The target was a C40 family peptidase from Actinomycetes.

Target sequence: MRENKVRDSLSVAKNQKGDPYVYGAAGPNRFDCSGLTQFSYGRAGLYLPRTSDAQYRYVRHIDKSNIRRGDLMFFLNSGGVYHVGIFVGRNNGDAYILHASRPGTVVHRERVWTSQWRAGTLRRR

Starting antibody Fv, with heavy and light chains each numbered sequentially: VH: DVKLQESGGGSVKLGGSLKLSCVVSGFTSNGPDTSWVRQTPEKRLELVAVIIPLLGYIYYPDNVKGRFTISRDNAENTLYLQMSSLKSEDTALYYCARTGDDSPALAYWGQGTSVTVSS VL: DIQLTQSPASLAVSLGQRATISCRASQSVNLKKLSLLHWYQHKPGQPPKLLIKYASTLVSGVPARFSGSGSGTDFTLNIHPVEEEDTATYYCQHSHGFSITFGGGTKLEIK

The two are predicted to dock like this:
């Protein structure tokens, strides 16, 4: 039920690969970081609020070791949450993210560049 | 219109330290990537450090990692490069540079500040 | 780490003719269909000037005699017709991933 919707959210996000990063955009063909997650989850029937910080407060927090494909990765520093993307698995111990990262790029898969992130999920316990 | 102005270059002895500054003026935002790029005496351009603010990430090439620190003071619109343990290969013209608002290409460059490392 | 190899290292071209500069990447610099490969002009005493972004997109204010082509690993900058003010060193640069790497440069002289 909820599990299927989280999996479907990842499928929606994968279909957005190649769409431009645009600050403030939440689809259907342009995204910022939290716009991509909101759009993708929304199309699969799951609510997420608009901003990455609000998304972080909204979702259930889980240990990094329990993150599953389609769950959310929240990046934070002393100023709070500044970035969010969708976890897509590990390769040789490295976590991979699907995200809209920054101006001049497109939605793409990328190796995670920092250990300073937290996992969140809309999956039920 | 974005303008960049470097300062702080000069002569320094091997193993010494120097802090470069780059003041950004004109219409600016805090989202674009900002970097230090140097031109060596052999006329090669080399990345020294870059801040990627939207990813909270700073990248250093191996040849400066651990010796150089890039930082930014958003209130003063100033980019810094703290250099330490300076080597002769650090002799170069140091540019600050910034991406455009919608592109990863380095659209804006300062005039550069010269650093000479001598024995 | 992606290395960029430019060729030739230098060339001399008659006024009004075509200059062709090559840049080869050790790995693809594409992000999906975007080629994250950019071209700069560098004249002594001036900062580098961005000419072309995304392999082929001419930057506003750059003369139409500059053009770029290629994708993946093989890229070309063309200047036609070459003018006196084009005397400079030209660099390719990739922005794939989190690093920036420049090619070794190509010095263009007018015969």
């Amino acid at each position: 039920m909820r599990e299927n919707k989280v999996r479907d959210s990842l499928s929606v996000a994968k279909n957005q690969k190649g769409d431009p990063y645009v600050y403030g955009a939440a689809g259907p063909n342009r995204f910022d970081c939290s716009g991509l997650t909101q759009f993708s989850y929304g199309r699969a029937g799951l609510y997420l609020p608009r901003t990455s910080d609000a998304q972080y407060r909204y979702v259930r927090h889980i240990d990094k070791s329990n993150i599953r494909r389609g769950d959310l990765m929240f990046f934070l520093n002393s100023g709070g949450v500044y970035h969010v993307g969708i976890f897509v698995g590990r390769n040789n111990g490295d976590a991979y993210i699907l995200h809209a990262s920054r101006p001049g790029t497109v939605v793409h898969r990328e190796r995670v560049w920092t250990s300073q992130w937290r996992a969140g999920t809309l999956r039920r316990r | 219109d974005v303008k960049l102005q470097e300062s702080g270059g000069g002569s320094v002895k091997l193993g010494g330290s120097l802090k470069l500054s780059c003041v950004v003026s004109g219409f600016t935002s805090n989202g674009p990537d900002t970097s230090w790029v140097r031109q060596t005496p052999e006329k090669r351009l080399e990345l020294v450090a870059v801040i990627i603010p939207l990813l909270g990430y700073i990248y250093y090439p191996d040849n400066v990692k651990g010796r150089f620190t890039i930082s930014r003071d958003n209130a003063e619109n100033t980019l810094y490069l703290q250099m330490s343990s300076l080597k002769s290969e650090d002799t170069a013209l140091y540019y600050c540079a910034r991406t455009g608002d919608d592109s990863p290409a380095l659209a804006y460059w300062g005039q550069g500040t010269s650093v000479t490392v001598s024995s | 780490d992606i290395q960029l190899t430019q060729s030739p290292a230098s060339l001399a071209v008659s006024l009004g003719q075509r200059a062709t500069i090559s840049c080869r990447a050790s790995q693809s610099v594409n992000l999906k269909k975007l080629s994250l490969l950019h071209w700069y002009q560098h004249k002594p005493g001036q900062p580098p000037k961005l000419l072309i972004k995304y392999a082929s997109t001419l930057v506003s204010g750059v003369p139409a005699r500059f053009s770029g082509s290629g994708s993946g690993t093989d890229f070309t900058l063309n200047i036609h017709p070459v003018e006196e003010e084009d005397t400079a060193t030209y660099y390719c640069q990739h922005s794939h991933g989190f690093s920036i790497t420049f090619g070794g440069g190509t010095k263009l002289e007018i015969k």

All structures and binding effects here are computed predictions that experiments would have to confirm.

## Trial 1: light 97

Light Gly97→Trp enlarged a CDR-L3 residue that grazed target Arg102 and Glu110. For predicted binding, the mutation was detrimental. The tryptophan lay against Glu110, which light Phe98 no longer reached, suggesting that the added bulk crowded its neighbor.

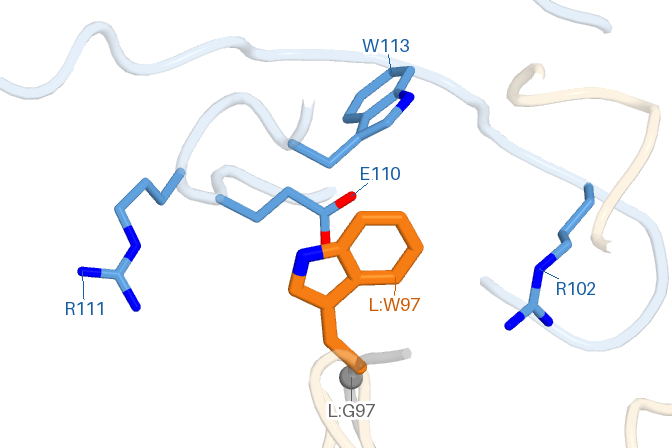
Light Gly97→Trp near target Arg102, Glu110 and Trp113, with the old side chain gray, the new one orange and target residues blue. Here and below, any dashes link polar atoms that lie close in one sampled model; the text goes by what most predictions agree on, which may be fewer bonds.

## Trial 2: heavy 104

Heavy Pro104→Ser replaced a CDR-H3 proline resting on target Gly104. The mutant was predicted to stick better than the baseline, and took its place. Serine only brushed target Pro103 and Gly104, so contacts did not explain the gain; removing proline may have relaxed the loop.

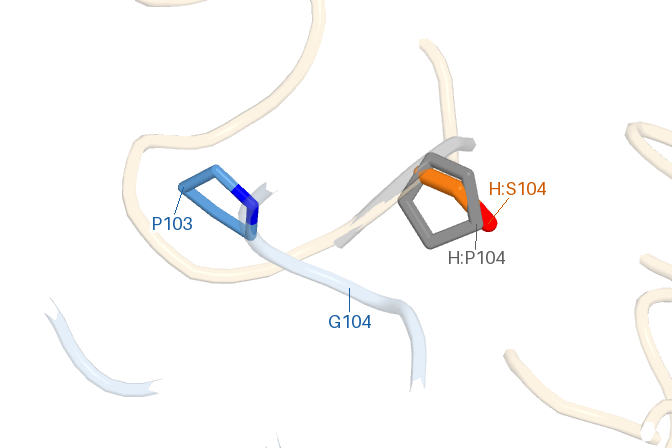
Heavy Pro104→Ser beside target Pro103 and Gly104.

## Trial 3: heavy 57

Heavy Tyr57→Asp removed a CDR-H2 ring that lay against target Trp113. Modelled association was strongly disfavored relative to the baseline, and no reliable binding arrangement emerged. A small, charged carboxylate was probably a poor substitute for an aromatic face against tryptophan.

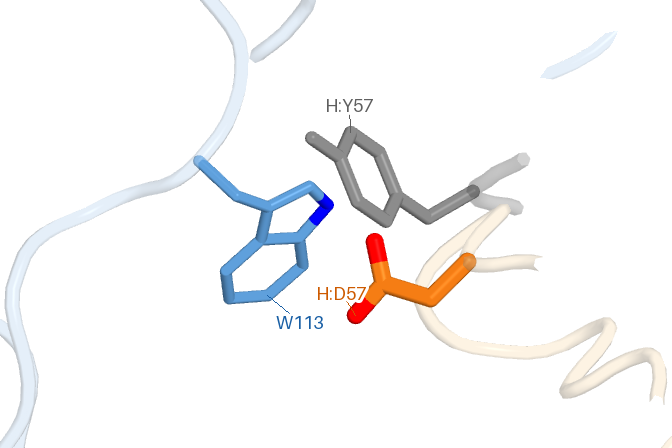
Heavy Tyr57→Asp beside target Trp113.

## Trial 4: light 54, 97 and 98

This trial combined light Tyr54→Leu, Gly97→Trp and Phe98→Asn. In the baseline, Tyr54 of CDR-L2 leaned on target Gly104 and hydrogen-bonded to its backbone, Gly97's backbone hydrogen-bonded to target Arg102, and Phe98 covered target Glu110 and Trp113. Predicted binding appeared greatly diminished.

Light Leu54 held no lasting contact, Trp97 met target Glu110, and Leu34 reached target Thr105. Light Asn98 hydrogen-bonded to target Arg102 and Glu110, but these bonds apparently could not offset losing two aromatic contacts and adding an already unfavorable tryptophan.

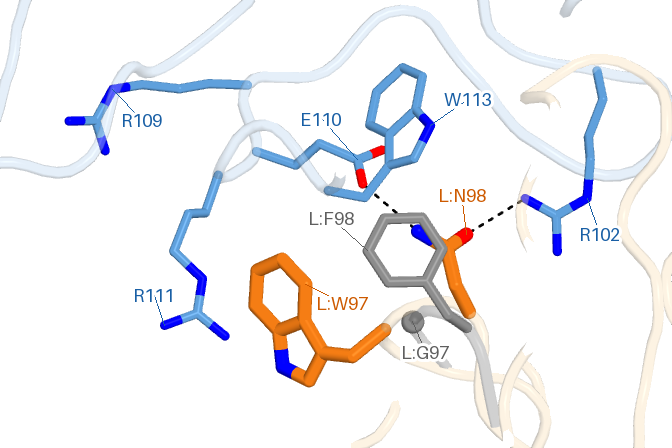
Light Phe98→Asn and Gly97→Trp near target Arg102, Glu110 and Trp113.

## Trial 5: heavy 54, 55 and 57

Heavy Leu54→Ile, Leu55→Arg and Tyr57→Arg altered CDR-H2. Leu54 had touched target Arg102 and Pro103, and Tyr57 target Trp113. Leu55 had nestled against target His83, Ser101 and Trp113, with backbone hydrogen bonds to Tyr82 and Trp113.

The computed interaction was far weaker than the baseline's, and the model could not place the antibody with confidence. Two arginines plausibly suited this largely aromatic patch poorly, though neither was tested alone.

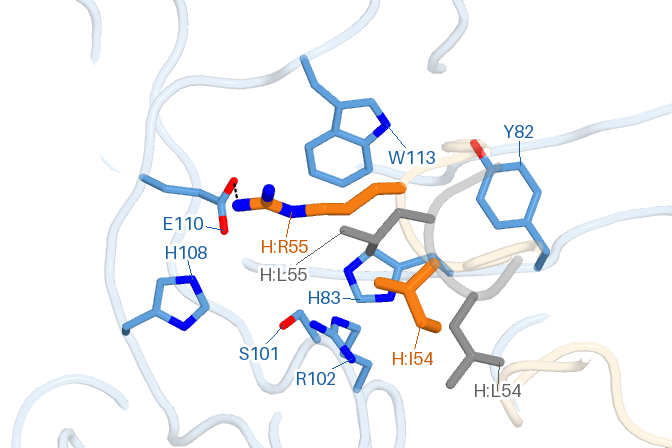
Heavy Leu55→Arg and Leu54→Ile near target Tyr82, His83, Arg102 and Trp113.

## Trial 6: heavy 33 and 56, light 36

Heavy Asp33→His replaced the CDR-H1 salt-bridge partner of target Arg102. Heavy Gly56→Leu and light Leu36→Ile changed residues that skimmed target Tyr82 and Gly104, respectively. Together they were highly detrimental to predicted binding, leaving the complex's geometry uncertain. Losing the charge pair was a plausible but unisolated cause.

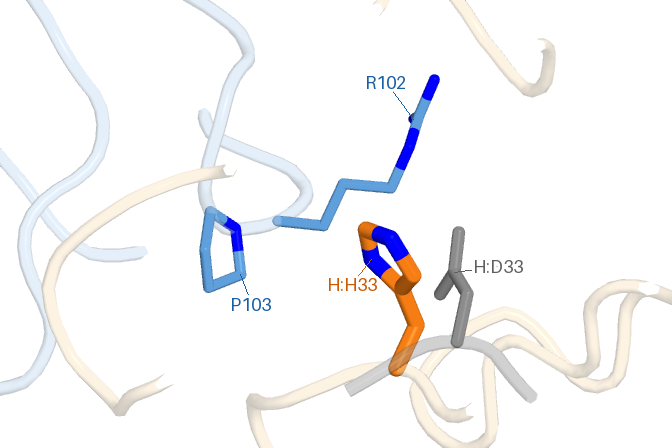
Heavy Asp33→His beside target Arg102 and Pro103.

## Trial 7: light 98

Light Phe98→Ala removed the ring covering target Glu110 and Trp113. This binder was expected to stick far worse than the baseline, and had no dependable docked structure. A methyl group presumably could not supply the broad nonpolar surface that phenylalanine offered the tryptophan.

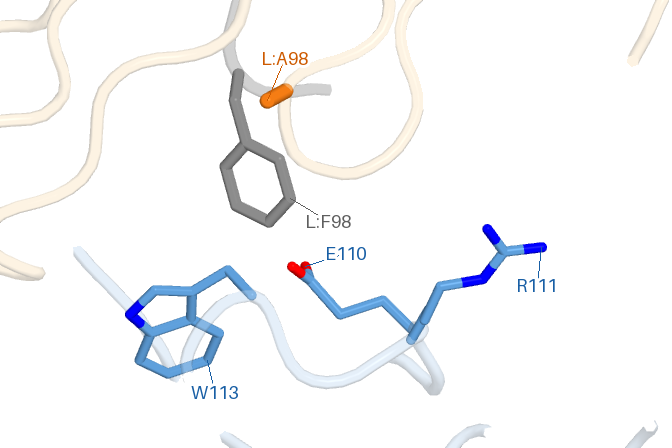
Light Phe98→Ala near target Glu110 and Trp113.

## Trial 8: heavy 54

Heavy Leu54→Arg put a positive charge where leucine had touched target Arg102 and Pro103. Predicted association was about on par with the baseline, which was retained. The arginine lay along Arg102 but lost Pro103. Tolerance of like charges suggested that the side chain's tip could escape into solvent.

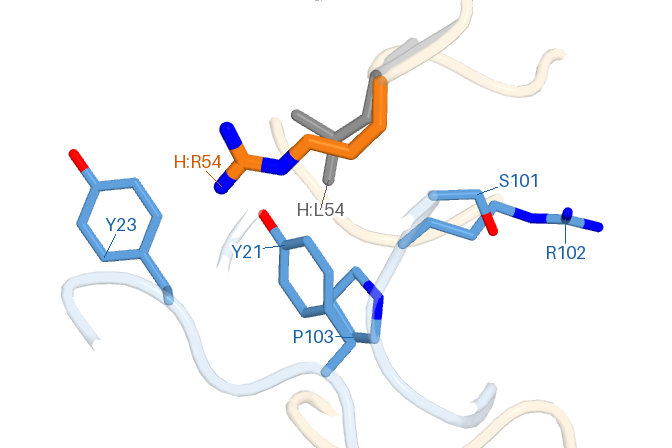
Heavy Leu54→Arg near target Tyr21, Arg102 and Pro103.

## Trial 9: heavy 56 and 103, light 34 and 98

The mutations were heavy Gly56→Leu and Ser103→Leu, with light Leu34→His and Phe98→Ile. Gly56 had grazed target Tyr82, while Ser103 and Leu34 skirted the target's Pro103–Val106 loop. Phe98 had covered target Glu110 and Trp113. Modelled binding appeared sharply reduced.

Heavy Leu56 gained target Asn77 and Tyr82, and light His96 engaged target His108 and Arg109. Heavy Leu103 and light His34 stayed marginal. Light Ile98 kept target Trp113 and made a backbone hydrogen bond to Glu110. The contacts left the decline unexplained, although the missing ring was a suspect.

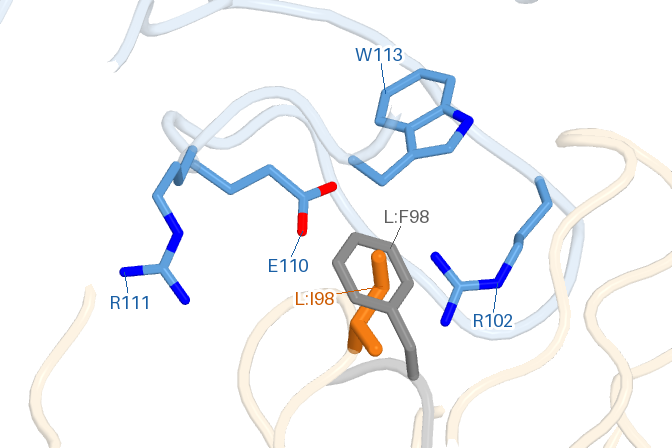
Light Phe98→Ile near target Arg102, Glu110 and Trp113.

## Trial 10: heavy 56 and 104, light 97

Heavy Gly56→Asn and Ser104→Ile enlarged residues lightly touching target Tyr82 and Pro103–Gly104, respectively. Light Gly97→Asp changed the residue whose backbone bonded to target Arg102. The predicted interaction was stronger, and all three mutations entered the baseline.

Heavy Asn56 settled against target Tyr82, and heavy Ile104 against target Gly104 and Thr105. Light Asp97 lost the hydrogen bond and sat near the like-charged target Glu110, so the added packing may have outweighed some repulsion.

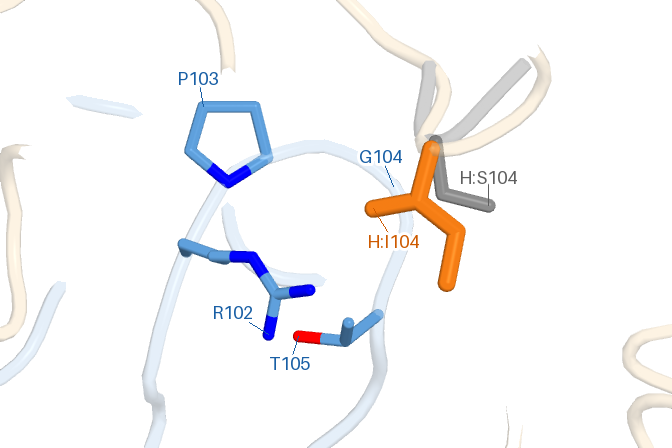
Heavy Ser104→Ile beside target Pro103, Gly104 and Thr105.

## Trial 11: heavy 54, 58 and 102, light 32

Heavy Leu54→Asp, Ile58→Asn and Asp102→Gln accompanied light Lys32→Glu. Leu54 had touched target Arg102 and Pro103, Ile58 nothing consistently, and Asp102 only the edges of target Pro103 and Gly104. Lys32, in CDR-L1, had rested on target Lys17, Gly18 and Val106. The set was beneficial for computed binding and became the baseline.

Light Glu32 kept those neighbors and heavy Asp54 lay against target Arg102. Heavy Asn58 and Gln102 made little or no contact, and light Phe98 left target Glu110. Acids near target Lys17 and Arg102 may have improved charge complementarity, though no new salt bridge formed and no mutation could be credited individually.

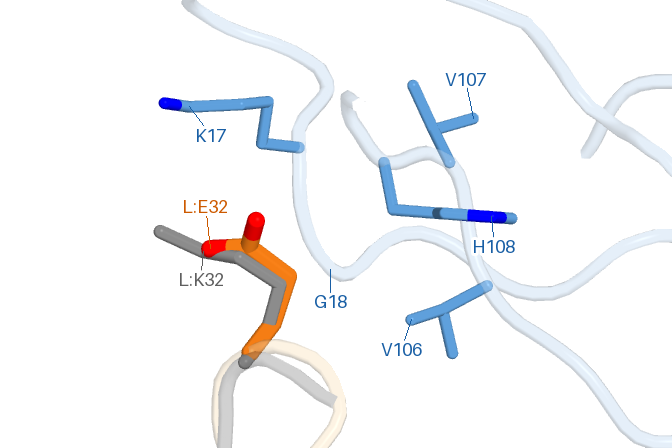
Light Lys32→Glu near target Lys17, Gly18 and Val106.

## Trial 12: heavy 104

Heavy Ile104→Asp charged the side chain resting on target Gly104 and Thr105. The mutant was predicted to adhere far worse than the baseline, and its placement was unresolved. Since serine and isoleucine had both been accommodated, the likely cost was stripping water from a charge against this neutral stretch.

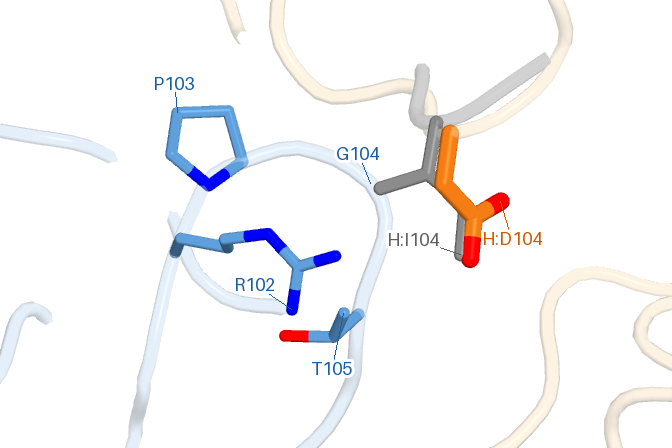
Heavy Ile104→Asp overlaid on the baseline's pose, near target Gly104 and Thr105.

## Trial 13: heavy 33, 52, 102 and 104

Heavy Asp33→Trp and Ile52→Asp replaced a salt bridge and a packing contact with target Arg102. Heavy Gln102→Val and Ile104→Lys changed residues that respectively brushed and pressed on the loop around target Gly104. Computed association was heavily disfavored, with no trustworthy pose. Disturbing two partners of Arg102 and again charging heavy 104 could both have contributed.

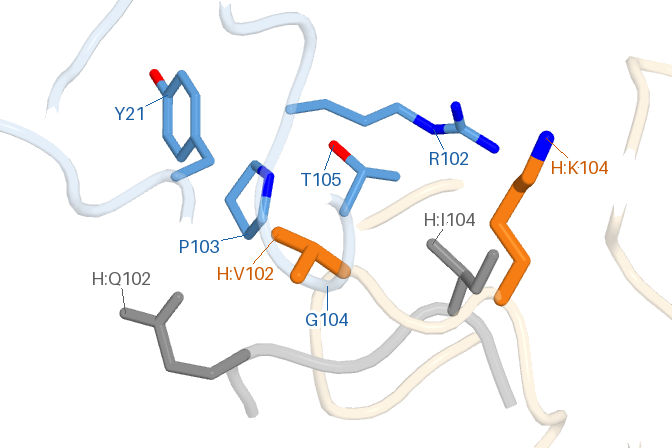
Heavy Gln102→Val and Ile104→Lys overlaid on the baseline's pose, near target Tyr21, Pro103 and Gly104.

## Trial 14: heavy 55, 57 and 103, light 54

Heavy Leu55→Arg and Tyr57→Ser changed two partners of target Trp113. Heavy Ser103→Val and light Tyr54→Trp replaced a faint contact and a hydrogen bond at target Gly104. Predicted binding appeared much diminished.

Heavy Arg55 kept target Trp113 and formed a salt bridge with Glu110, but lost Tyr82, His83 and Ser101. Heavy Ser57 disengaged, while heavy Val103 and light Trp54 merely grazed target Gly104. At target Arg102, heavy Asp54 gained a salt bridge, Ile52 lost contact, and Ile104 shifted over from its usual partners. The new charge pairs evidently did not repay the lost fit.

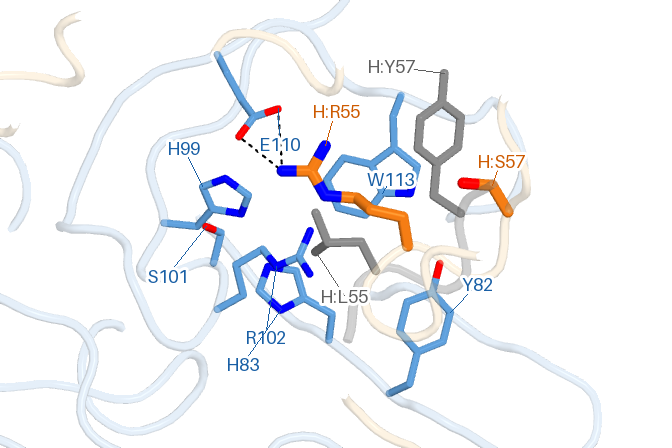
Heavy Leu55→Arg and Tyr57→Ser near target Tyr82, Glu110 and Trp113.

## Trial 15: heavy 55, 56 and 103, light 54

Heavy Leu55→Val and Asn56→Ile altered contacts in the patch around target Tyr82 and Trp113. Heavy Ser103→Ile and light Tyr54→Leu changed two neighbors of target Gly104. The modelled interaction was far weaker than the baseline's.

Heavy Val55 retained only target Trp113, Ile56 still met Tyr82, and Ile103 remained peripheral. Light Leu54 disengaged and heavy Ile104 lost target Thr105, although light Phe98 gained target Arg102 and Glu110. Valine was probably too short for its site, and leucine lacked tyrosine's hydrogen-bonding hydroxyl.

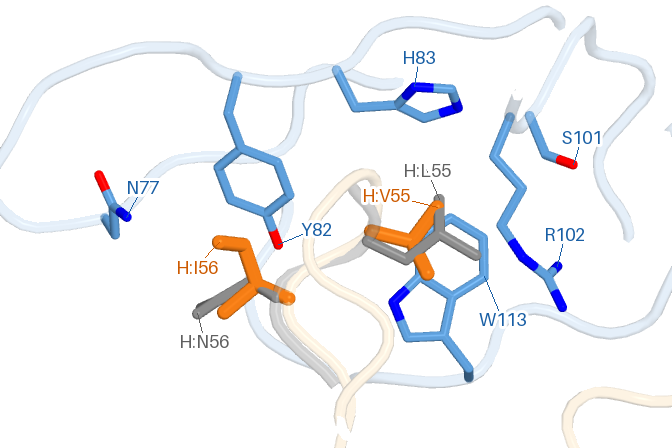
Heavy Leu55→Val and Asn56→Ile near target Tyr82, His83 and Trp113.

## Trial 16: heavy 33 and 57, light 31

Heavy Asp33→Trp and Tyr57→His changed partners of target Arg102 and Trp113, respectively. Light Leu31→Ile reshaped a contact with target Thr105, Val106 and His108. The combination was detrimental to predicted binding.

Each replacement kept its predecessor's neighbors, but heavy Trp33 offered only packing in place of the salt bridge. Nearby contacts shuffled, with heavy Ile52 leaving target Arg102 and heavy Ile104 leaving target Gly104. The lost charge pair was a likely contributor, while histidine's ring may have partly substituted for tyrosine.

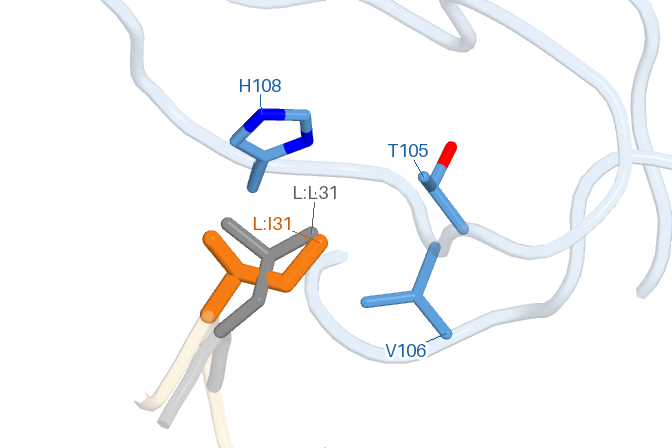
Light Leu31→Ile beside target Thr105, Val106 and His108.

## What the predictions favor

The best design came from trial 11. It carried heavy Leu54→Asp, Gly56→Asn, Ile58→Asn, Asp102→Gln and Pro104→Ile, with light Lys32→Glu and Gly97→Asp. It was predicted to bind far better than the start, with a confidently modelled interface.

Final sequence: VH: DVKLQESGGGSVKLGGSLKLSCVVSGFTSNGPDTSWVRQTPEKRLELVAVIIPDLNYNYYPDNVKGRFTISRDNAENTLYLQMSSLKSEDTALYYCARTGDQSIALAYWGQGTSVTVSS VL: DIQLTQSPASLAVSLGQRATISCRASQSVNLEKLSLLHWYQHKPGQPPKLLIKYASTLVSGVPARFSGSGSGTDFTLNIHPVEEEDTATYYCQHSHDFSITFGGGTKLEIK

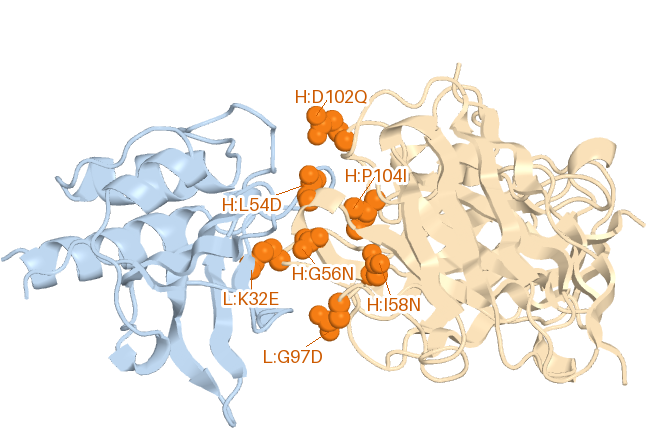
The final complex, with the target pale blue, the binder pale orange and side chains differing from the start as orange spheres.

The predictions favored aromatic rings against target Trp113 at heavy 57 and light 98, where single mutations to small residues were very costly. They also favored leucine at heavy 55, reaching target His83, Ser101 and Trp113, and aspartate at heavy 33, paired with target Arg102 beside heavy Ile52. Around target Gly104–Val106, they favored hydrogen-bonding tyrosine at light 54, an uncharged residue such as isoleucine at heavy 104, and an aliphatic one at light 31. The evidence for heavy 33, 52 and 55 and light 31 and 54 came only from contacts and combined mutations.

Heavy 54 accepted either charge. Glutamate at light 32, near target Lys17, and asparagine at heavy 56, against target Tyr82, were compatible with predicted gains. The changes to avoid were charge at heavy 104, tryptophan at light 97, and trading the aromatic and leucine contacts for new hydrogen bonds or salt bridges.